# Substitutions in a nanobody designed against TraB

The target, TraB or a portion of it: MASTPNSLNPTGPAPKMMPEGSRKVCVLNGSRQLDQVVKGEWMTIKVLPENGLPKGIYQLAEATKPDTGKDGKESAYTGQVLHVDSKAVYQLSGKGIVEHSRSAFADLEAKGDQIVAGRTYTVGYVNGKGTARPGQAASLAQQQQRSASKGGGISL

The starting nanobody: QVQLQESGGGLVQAGGSLRLSCAAAGRTSSLDSVGWFRQAPGKEREFVGTMILLNGATYYADSVKGRFIISRDNAKNTVYLQMNSLKPEDTAVYYCAADEDGIVYSGDADYWGQGTQVTVSS

Computed backbone of the complex, before any changes:
């Protein structure tokens, strides 16, 4: 049996930093692509509407878990949903990506609402329980009034 | 919800060919990939190959590369596994699997079929 090329030349720096199965979202050219590392290469898995998301390359592996508000502390995260999968919802919040359990959106889904990538949500946490609500399911008029109000944002 | 149904298994002589089908029903538009696994008696289930549904790209286990070909018919919501140059070592129950959150190449897919037996006689 012939040996593989990998066994013959293991020199220098590692050729790849991202683990097999890692995913990224690329917002470019009017679309939003889900890519995944397959056999050492990035492969496009899904192409979806941009939905007003900021252009960029978003590494889902860089997402952080939310502070879920243990010991009576509360936290909240506001921003556009970047990506939805079967177990998690990824949200742009502040300078980063937050990975919420999909269960934080369960009340919305029970009412028949879909989780919409590109839409702004606020996900609040109290005692380990997350609850999402649309932050700005606003008409244009509501958006204009909201941008004129400095006190409307969530800063904690 | 997606249901998967394999068909096309049977007995074939070594060196022969067989084509398996995986018919998908339900909300199939949510699927990212469909793949094939196999399990011989007393052994762990092993990956055979997968297809990315967006563009039809395919990936195979080394043991079947060059002999097995995954294809599809979108009108029938069906993925096929063409198995050529079959060996007795290919004898197994073959499973179709599908995933909504990426590529099926591990044993943790979202949906599984019930399996179809392939027996390769020497």

The site on TraB centers on strands carrying Gln36 to Val38 and Met43 to Val47, with loop residues Glu20, Lys39, Asp85 and Ser86 around them. The nanobody's CDR1 offers Asp32, which forms a salt bridge with target Lys46. CDR2 lies against the stretch from Met43 to Val47, while CDR3 reaches target Glu20, Gln36, Val38, Ile45, Asp85 and Ser86. Residues are numbered sequentially along each chain, not by an antibody scheme.

All structures and binding effects here are computed, not measured. Each mutant is made from, and compared with, the best design so far, called the baseline.

1. What is the impact of D110G on binding strength? The nanobody's Asp110, in CDR3, only grazes target Ser86. Predicted binding strength increases, and the mutant becomes the baseline. Gly110 makes no lasting contact with TraB, but the nanobody's Tyr105 gains hydrogen bonds to target Glu20 and the backbone of Val37. The benefit therefore looks indirect: glycine's flexibility, or the loss of a charge, may let CDR3 settle differently.

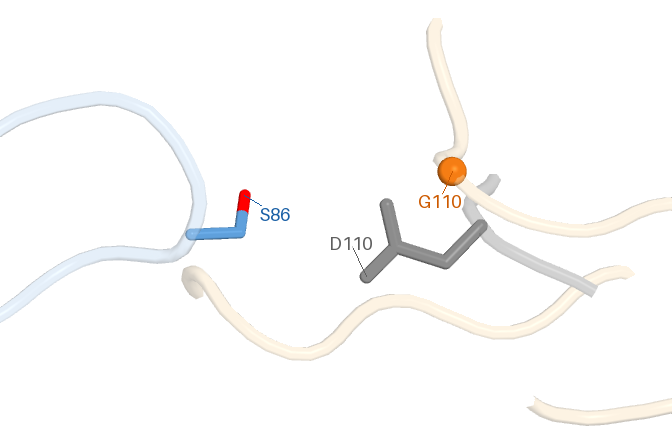
D110G near target Ser86, with the old side chain in gray, the new residue in orange and the target in blue. The close-ups each come from a single predicted structure, whose polar contacts are dashed; the text follows the consensus of the predictions, so the two can differ.

2. Is S106Y worth pursuing? Ser106, in CDR3, has no regular contact with the target. Yes, the mutant is predicted to bind better, and it becomes the baseline. Tyr106 rests against target Glu20, Gly21, Gln36 and Val38 and hydrogen bonds to Glu20 and the Val37 backbone. Its neighbor Tyr105 gives up its own bonds to Glu20 and the backbones of Gly21 and Val37. Since the hydrogen bonds largely change hands, the gain probably comes from the surface the new ring covers.

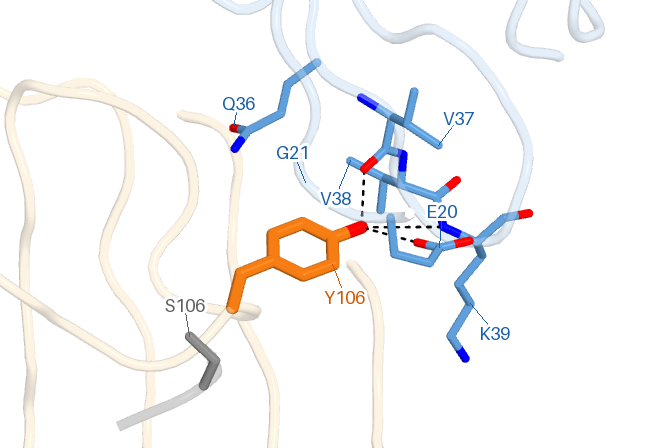
S106Y with target Glu20, Gly21 and Gln36 to Lys39.

3. What is the verdict on Y106A? This removes the ring that lies against target Glu20, Gly21, Gln36 and Val38, along with its hydroxyl. The prediction is detrimental, so Tyr106 stays. Ala106 keeps none of those contacts, presumably because a methyl group cannot reach that far.

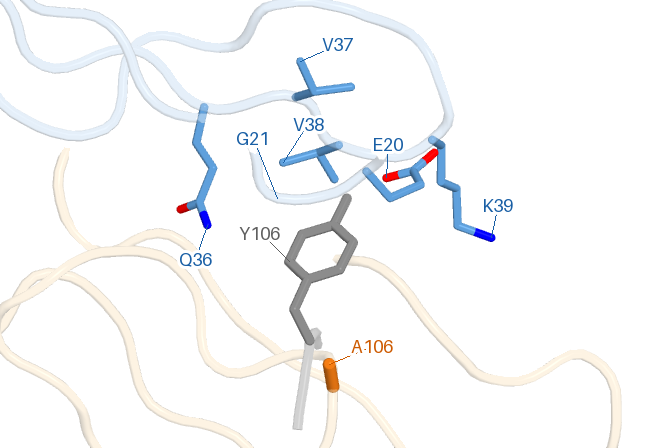
Y106A beside target Glu20, Gly21 and Gln36 to Lys39.

4. Does Y106D reduce the nanobody's hold on the target? Here an acid replaces the same tyrosine, with its bonds to target Glu20 and Val37. Yes, the modelled hold is reduced, and the baseline stands. Asp106 finds no stable partner. Repulsion from Glu20 could contribute, but alanine also loses ground, so the missing ring is the simpler explanation.

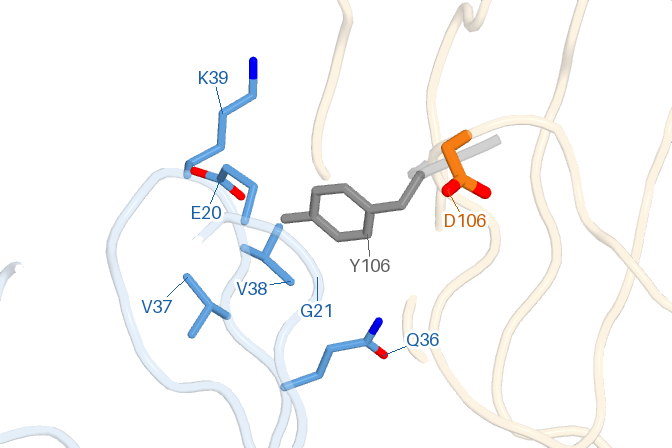
Y106D and target Glu20, Gly21 and Gln36 to Lys39.

5. Does D101Y impair binding? Asp101, in CDR3, nestles against target Asp85 and Ser86, despite sharing Asp85's charge. It hydrogen bonds to both the side chain and backbone of Ser86, and its own backbone bonds to target Arg23. Yes, predicted binding is severely impaired, and Asp101 stays. Tyr101 touches target Val84, Asp85 and Ser86 and bonds to target Arg102, while the nanobody's Asp32 adds contact with Lys46. The original hydrogen bonds at position 101 are all gone, however, and they seem to be worth more than relief from the like charge.

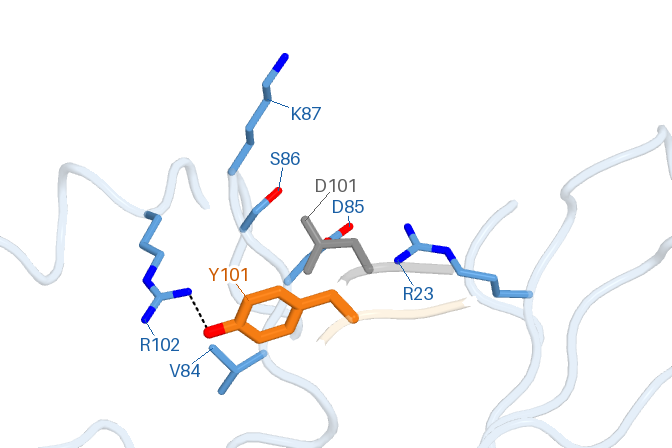
D101Y among target Arg23, Val84 to Lys87 and Arg102.

6. Does N55D compromise binding? Asn55, in CDR2, just brushes target Met43 and Thr44. No, predicted binding is about the same, and the substitution is not carried forward. Asp55 has no persistent contact with TraB, which suggests a peripheral position where the added charge matters little.

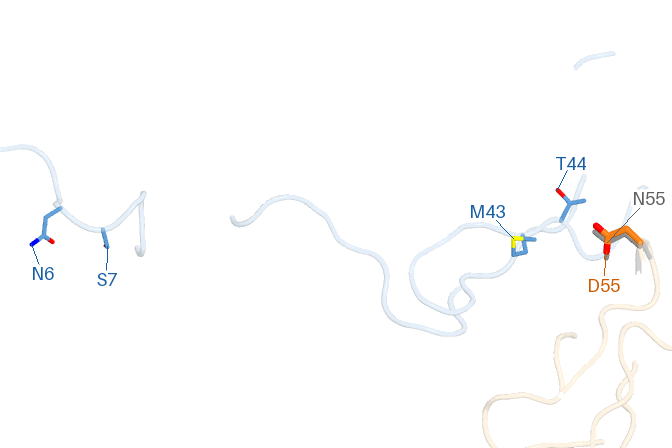
N55D with target Asn6, Ser7, Met43 and Thr44.

7. How does D101L affect binding strength? Leucine takes the place of the aspartate bonded to target Ser86 and Arg23. Computed binding strength decreases sharply, so the baseline is kept. The mutant cannot be placed reliably on the target, leaving no contacts to interpret. Leucine branches much as aspartate does but has no side-chain hydrogen bond acceptors, so similar shape alone appears insufficient.

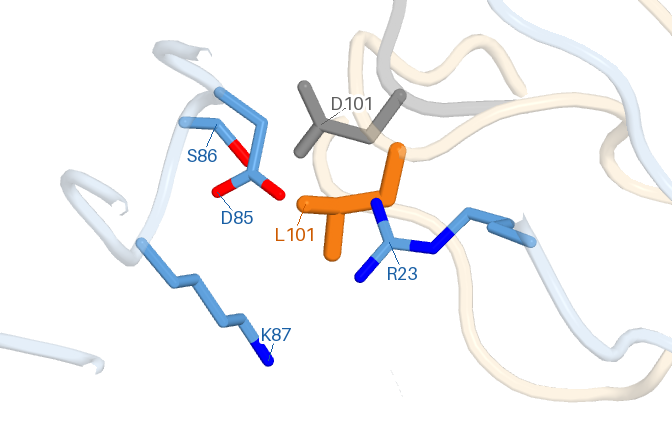
D101L near target Arg23, Asp85, Ser86 and Lys87.

8. Is I52W worth taking further? Ile52, in CDR2, makes hydrophobic contact with target Met43 and Ile45. No, the mutant is predicted to bind far worse, and Ile52 remains. No dependable binding arrangement emerges. Tryptophan is also hydrophobic, but its broad indole may be too bulky for the space next to those side chains.

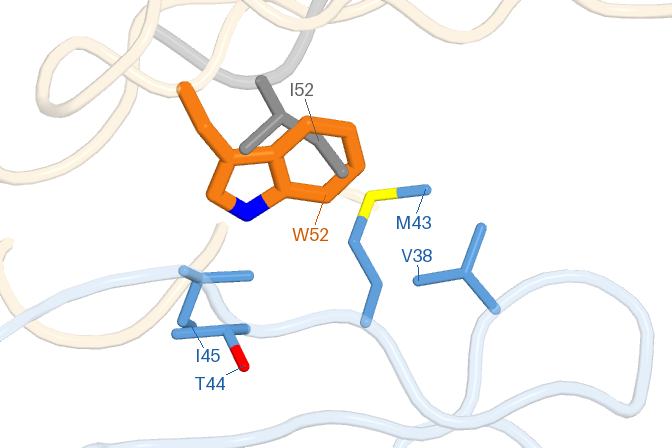
I52W with target Val38, Met43, Thr44 and Ile45.

9. And the verdict on D101Q? This puts a neutral amide where Asp101 meets target Asp85 and Ser86. It is strongly detrimental in the prediction and is dropped. The modelled complex is too uncertain to read. Glutamine can form hydrogen bonds, but it is longer and uncharged, and either difference might spoil the fit to Ser86.

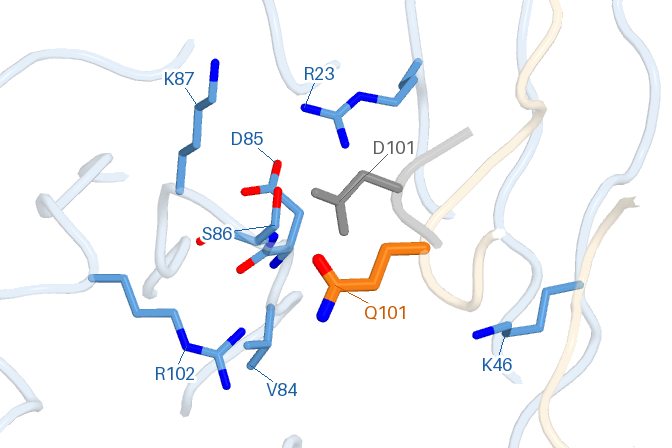
D101Q amid target Arg23, Lys46, Val84 to Lys87 and Arg102.

10. Does D101S loosen the hold on TraB? A small hydroxyl replaces the carboxylate that engages target Ser86. Yes, the predicted hold is much weaker, and the baseline is unchanged. Again there is no trustworthy placement. Serine is unlikely to crowd anything, so excess bulk cannot be the whole story at this position. A lone hydroxyl probably cannot do the work of two carboxylate oxygens.

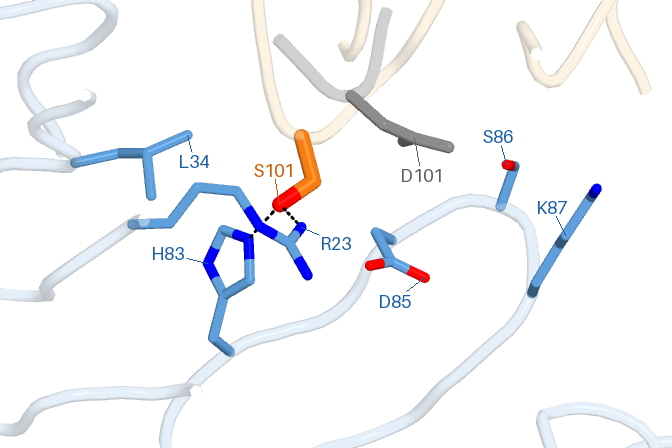
D101S with target Arg23, Leu34, His83 and Asp85 to Lys87.

11. Does I52Q impair binding? A polar side chain replaces the isoleucine resting on target Met43 and Ile45. Yes, binding is expected to suffer badly, so Ile52 is retained. Gln52 still touches Met43 and adds a hydrogen bond to the target's Thr44 backbone, and the nanobody's Asp32 gains contact with Lys46. But position 52 no longer touches Ile45, and the new bond seems a poor trade for that hydrophobic fit.

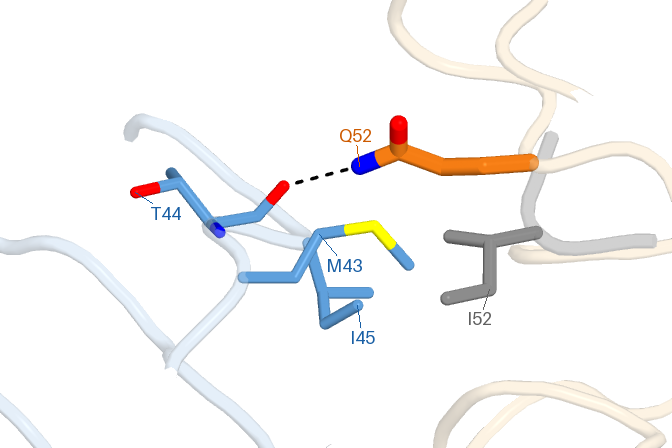
I52Q beside target Met43, Thr44 and Ile45.

12. Is binding compromised by A57S? Ala57, in CDR2, has only a glancing contact with target Met43. No, modelled binding is essentially intact, and the baseline stays as it is. Ser57 does not engage the target consistently, so this small change at the rim probably has little to gain or lose.

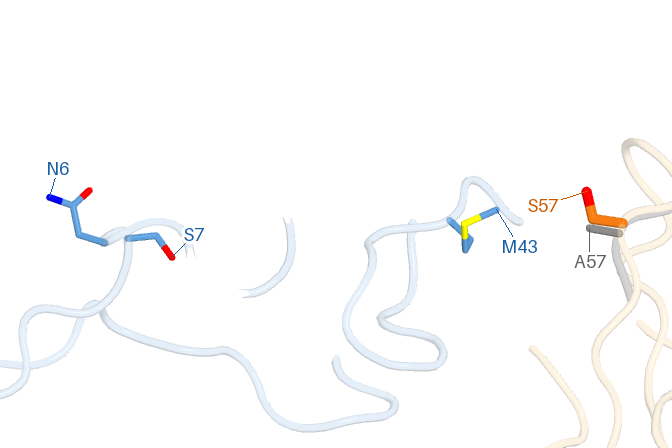
A57S near target Asn6, Ser7 and Met43.

13. What does E100Q do to binding strength? Glu100, in CDR3, hydrogen bonds to target Lys46 through its own backbone. Predicted binding strength is about unchanged, and Glu100 is kept. Gln100 makes the same bond. A backbone contact can survive a change of side chain, and the negative charge here appears dispensable.

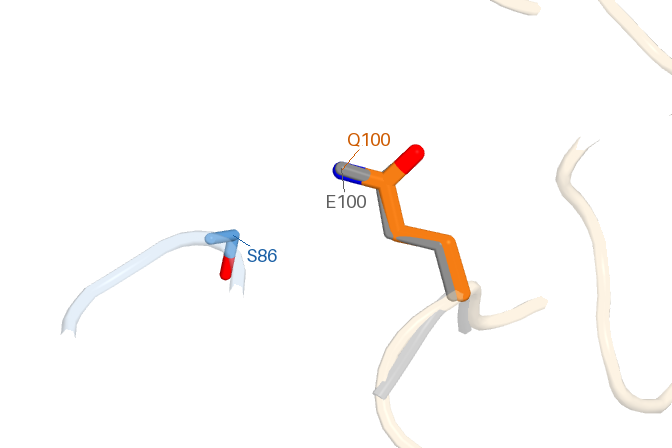
E100Q shown with target Ser86.

14. Is Y106F worth pursuing? It removes only the hydroxyl from the tyrosine that bonds to target Glu20 and Val37 and also touches Gly21, Gln36 and Val38. Not for binding, which is predicted to be about the same, so Tyr106 stays. Phe106 lies against Glu20 and Gly21 but loses the hydrogen bonds and the other contacts. Set beside the alanine and aspartate mutants, this suggests that the ring over Glu20 and Gly21 supplies most of the benefit.

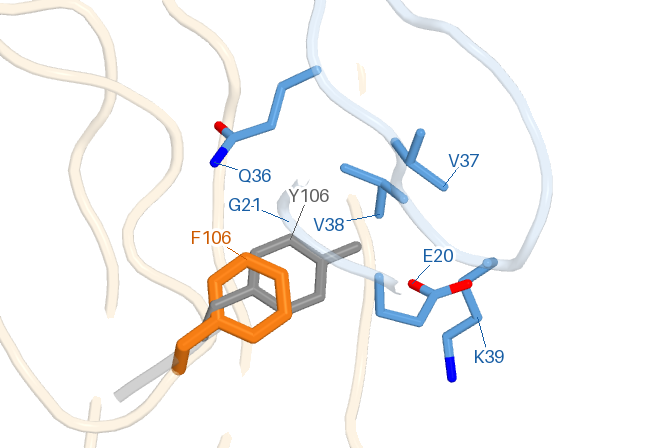
Y106F with target Glu20, Gly21 and Gln36 to Lys39.

15. What is the verdict on D101H? An imidazole replaces the acid that sits by target Asp85 and bonds to Ser86. The computed effect is strongly detrimental, and Asp101 remains. The mutant has no well-defined position on TraB. Histidine might seem a kinder neighbor for Asp85, but like the other replacements it lacks the short carboxylate that Ser86 appears to suit.

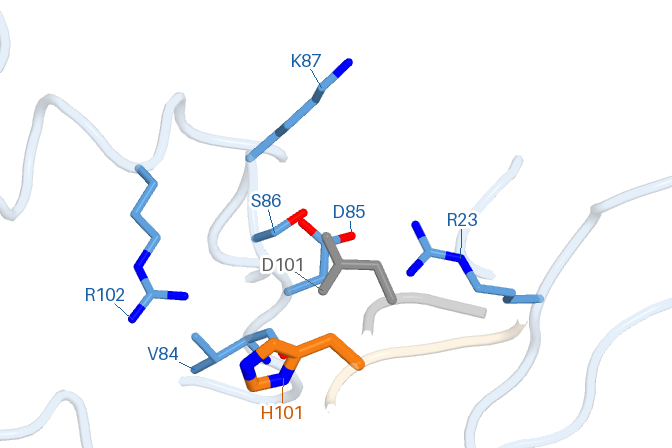
D101H among target Arg23, Val84 to Lys87 and Arg102.

16. Does L54F reduce the hold on the target? In the baseline, Leu54 of CDR2 leans on target Thr44 and Ile45. No, the predicted hold becomes firmer, and this mutant is the new baseline. Phe54 spans target Thr44, Ile45, Lys46 and Val47. Elsewhere on the nanobody, Asp32 adds contact with Lys46, Tyr59 bonds to Lys39 and Tyr105 meets Val38, while Glu100 loses its backbone bond to Lys46. The flat ring plausibly covers the strand better, although leucine reached the same residues in the starting design and the shifts elsewhere may contribute.

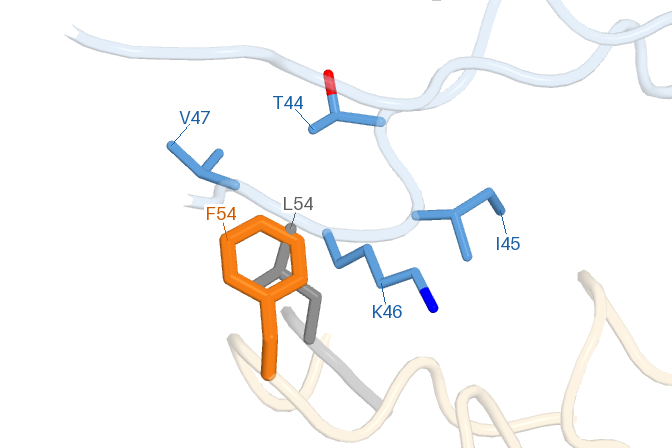
L54F along target Thr44, Ile45, Lys46 and Val47.

17. Does I52E impair binding? In the current baseline, the nanobody's Ile52 sits against target Ile45. Yes, predicted binding is heavily impaired, and the substitution is discarded. The mutant yields no credible docked structure. Burying a charge against a hydrocarbon side chain is usually costly, and together with tryptophan and glutamine this points to a need for something both compact and nonpolar.

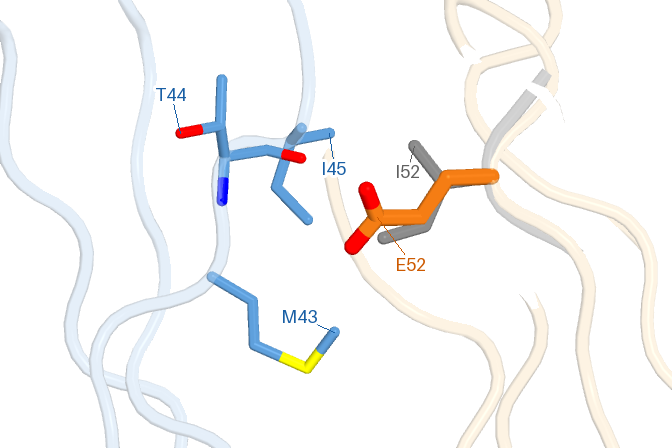
I52E, laid onto the earlier design's pose, with target Met43, Thr44 and Ile45.

18. Does I103L compromise binding? Ile103, in CDR3, touches target Val38 and hydrogen bonds through its backbone to Gln36. Yes, predicted binding is greatly compromised, so Ile103 stays. Leu103 keeps both contacts and adds target Ile45, while the nanobody's Tyr59 loses its bond to Lys39 and picks up Met43. These contacts do not readily explain so large a drop. Isoleucine's branch close to the backbone may help shape the loop, but that is conjecture.

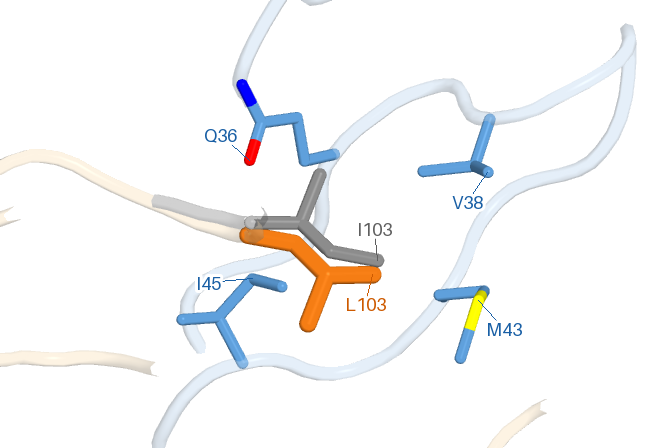
I103L with target Gln36, Val38, Met43 and Ile45.

The best design overall combines L54F+S106Y+D110G. It is predicted to bind far better than the starting nanobody, and its interface is modelled with confidence.

Its sequence: QVQLQESGGGLVQAGGSLRLSCAAAGRTSSLDSVGWFRQAPGKEREFVGTMILFNGATYYADSVKGRFIISRDNAKNTVYLQMNSLKPEDTAVYYCAADEDGIVYYGDAGYWGQGTQVTVSS

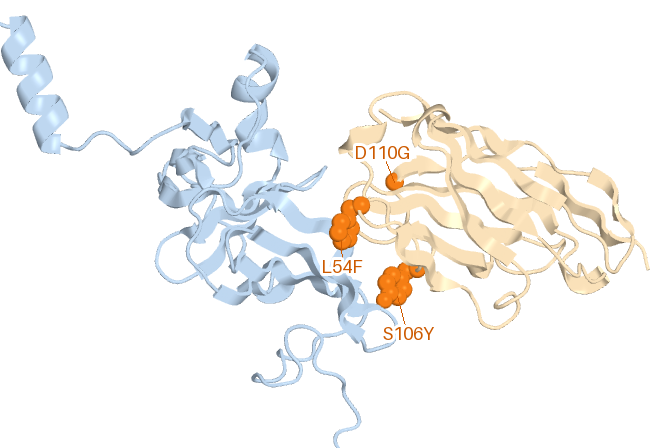
The final complex, with TraB in pale blue, the nanobody in pale orange and the side chains that differ from the start as orange spheres.

So what does TraB want from a binder? The predictions favor hydrophobic cover for its strands, with each side chain sized to its spot. On the nanobody, that means a compact isoleucine at 52 against target Ile45, a phenylalanine at 54 along target Thr44 to Val47, and isoleucine rather than leucine at 103 against target Val38. Position 106 does best with an aromatic ring over target Glu20 and Gly21, with the hydroxyl optional.

Among polar contacts, the predictions strongly favor keeping the nanobody's Asp101 paired with target Ser86, even with Asp85 close by. Glycine is preferred to aspartate at 110, apparently for indirect reasons. The nanobody's Asp32 pairs with target Lys46, and its Tyr59 and Tyr105 meet Val38 and Lys39, though none of these was substituted. Conservative changes at 55, 57 and 100 make little predicted difference. The changes to avoid are bulky, polar or charged side chains at 52, loss of the ring at 106, and any of the tested replacements at 101 or 103.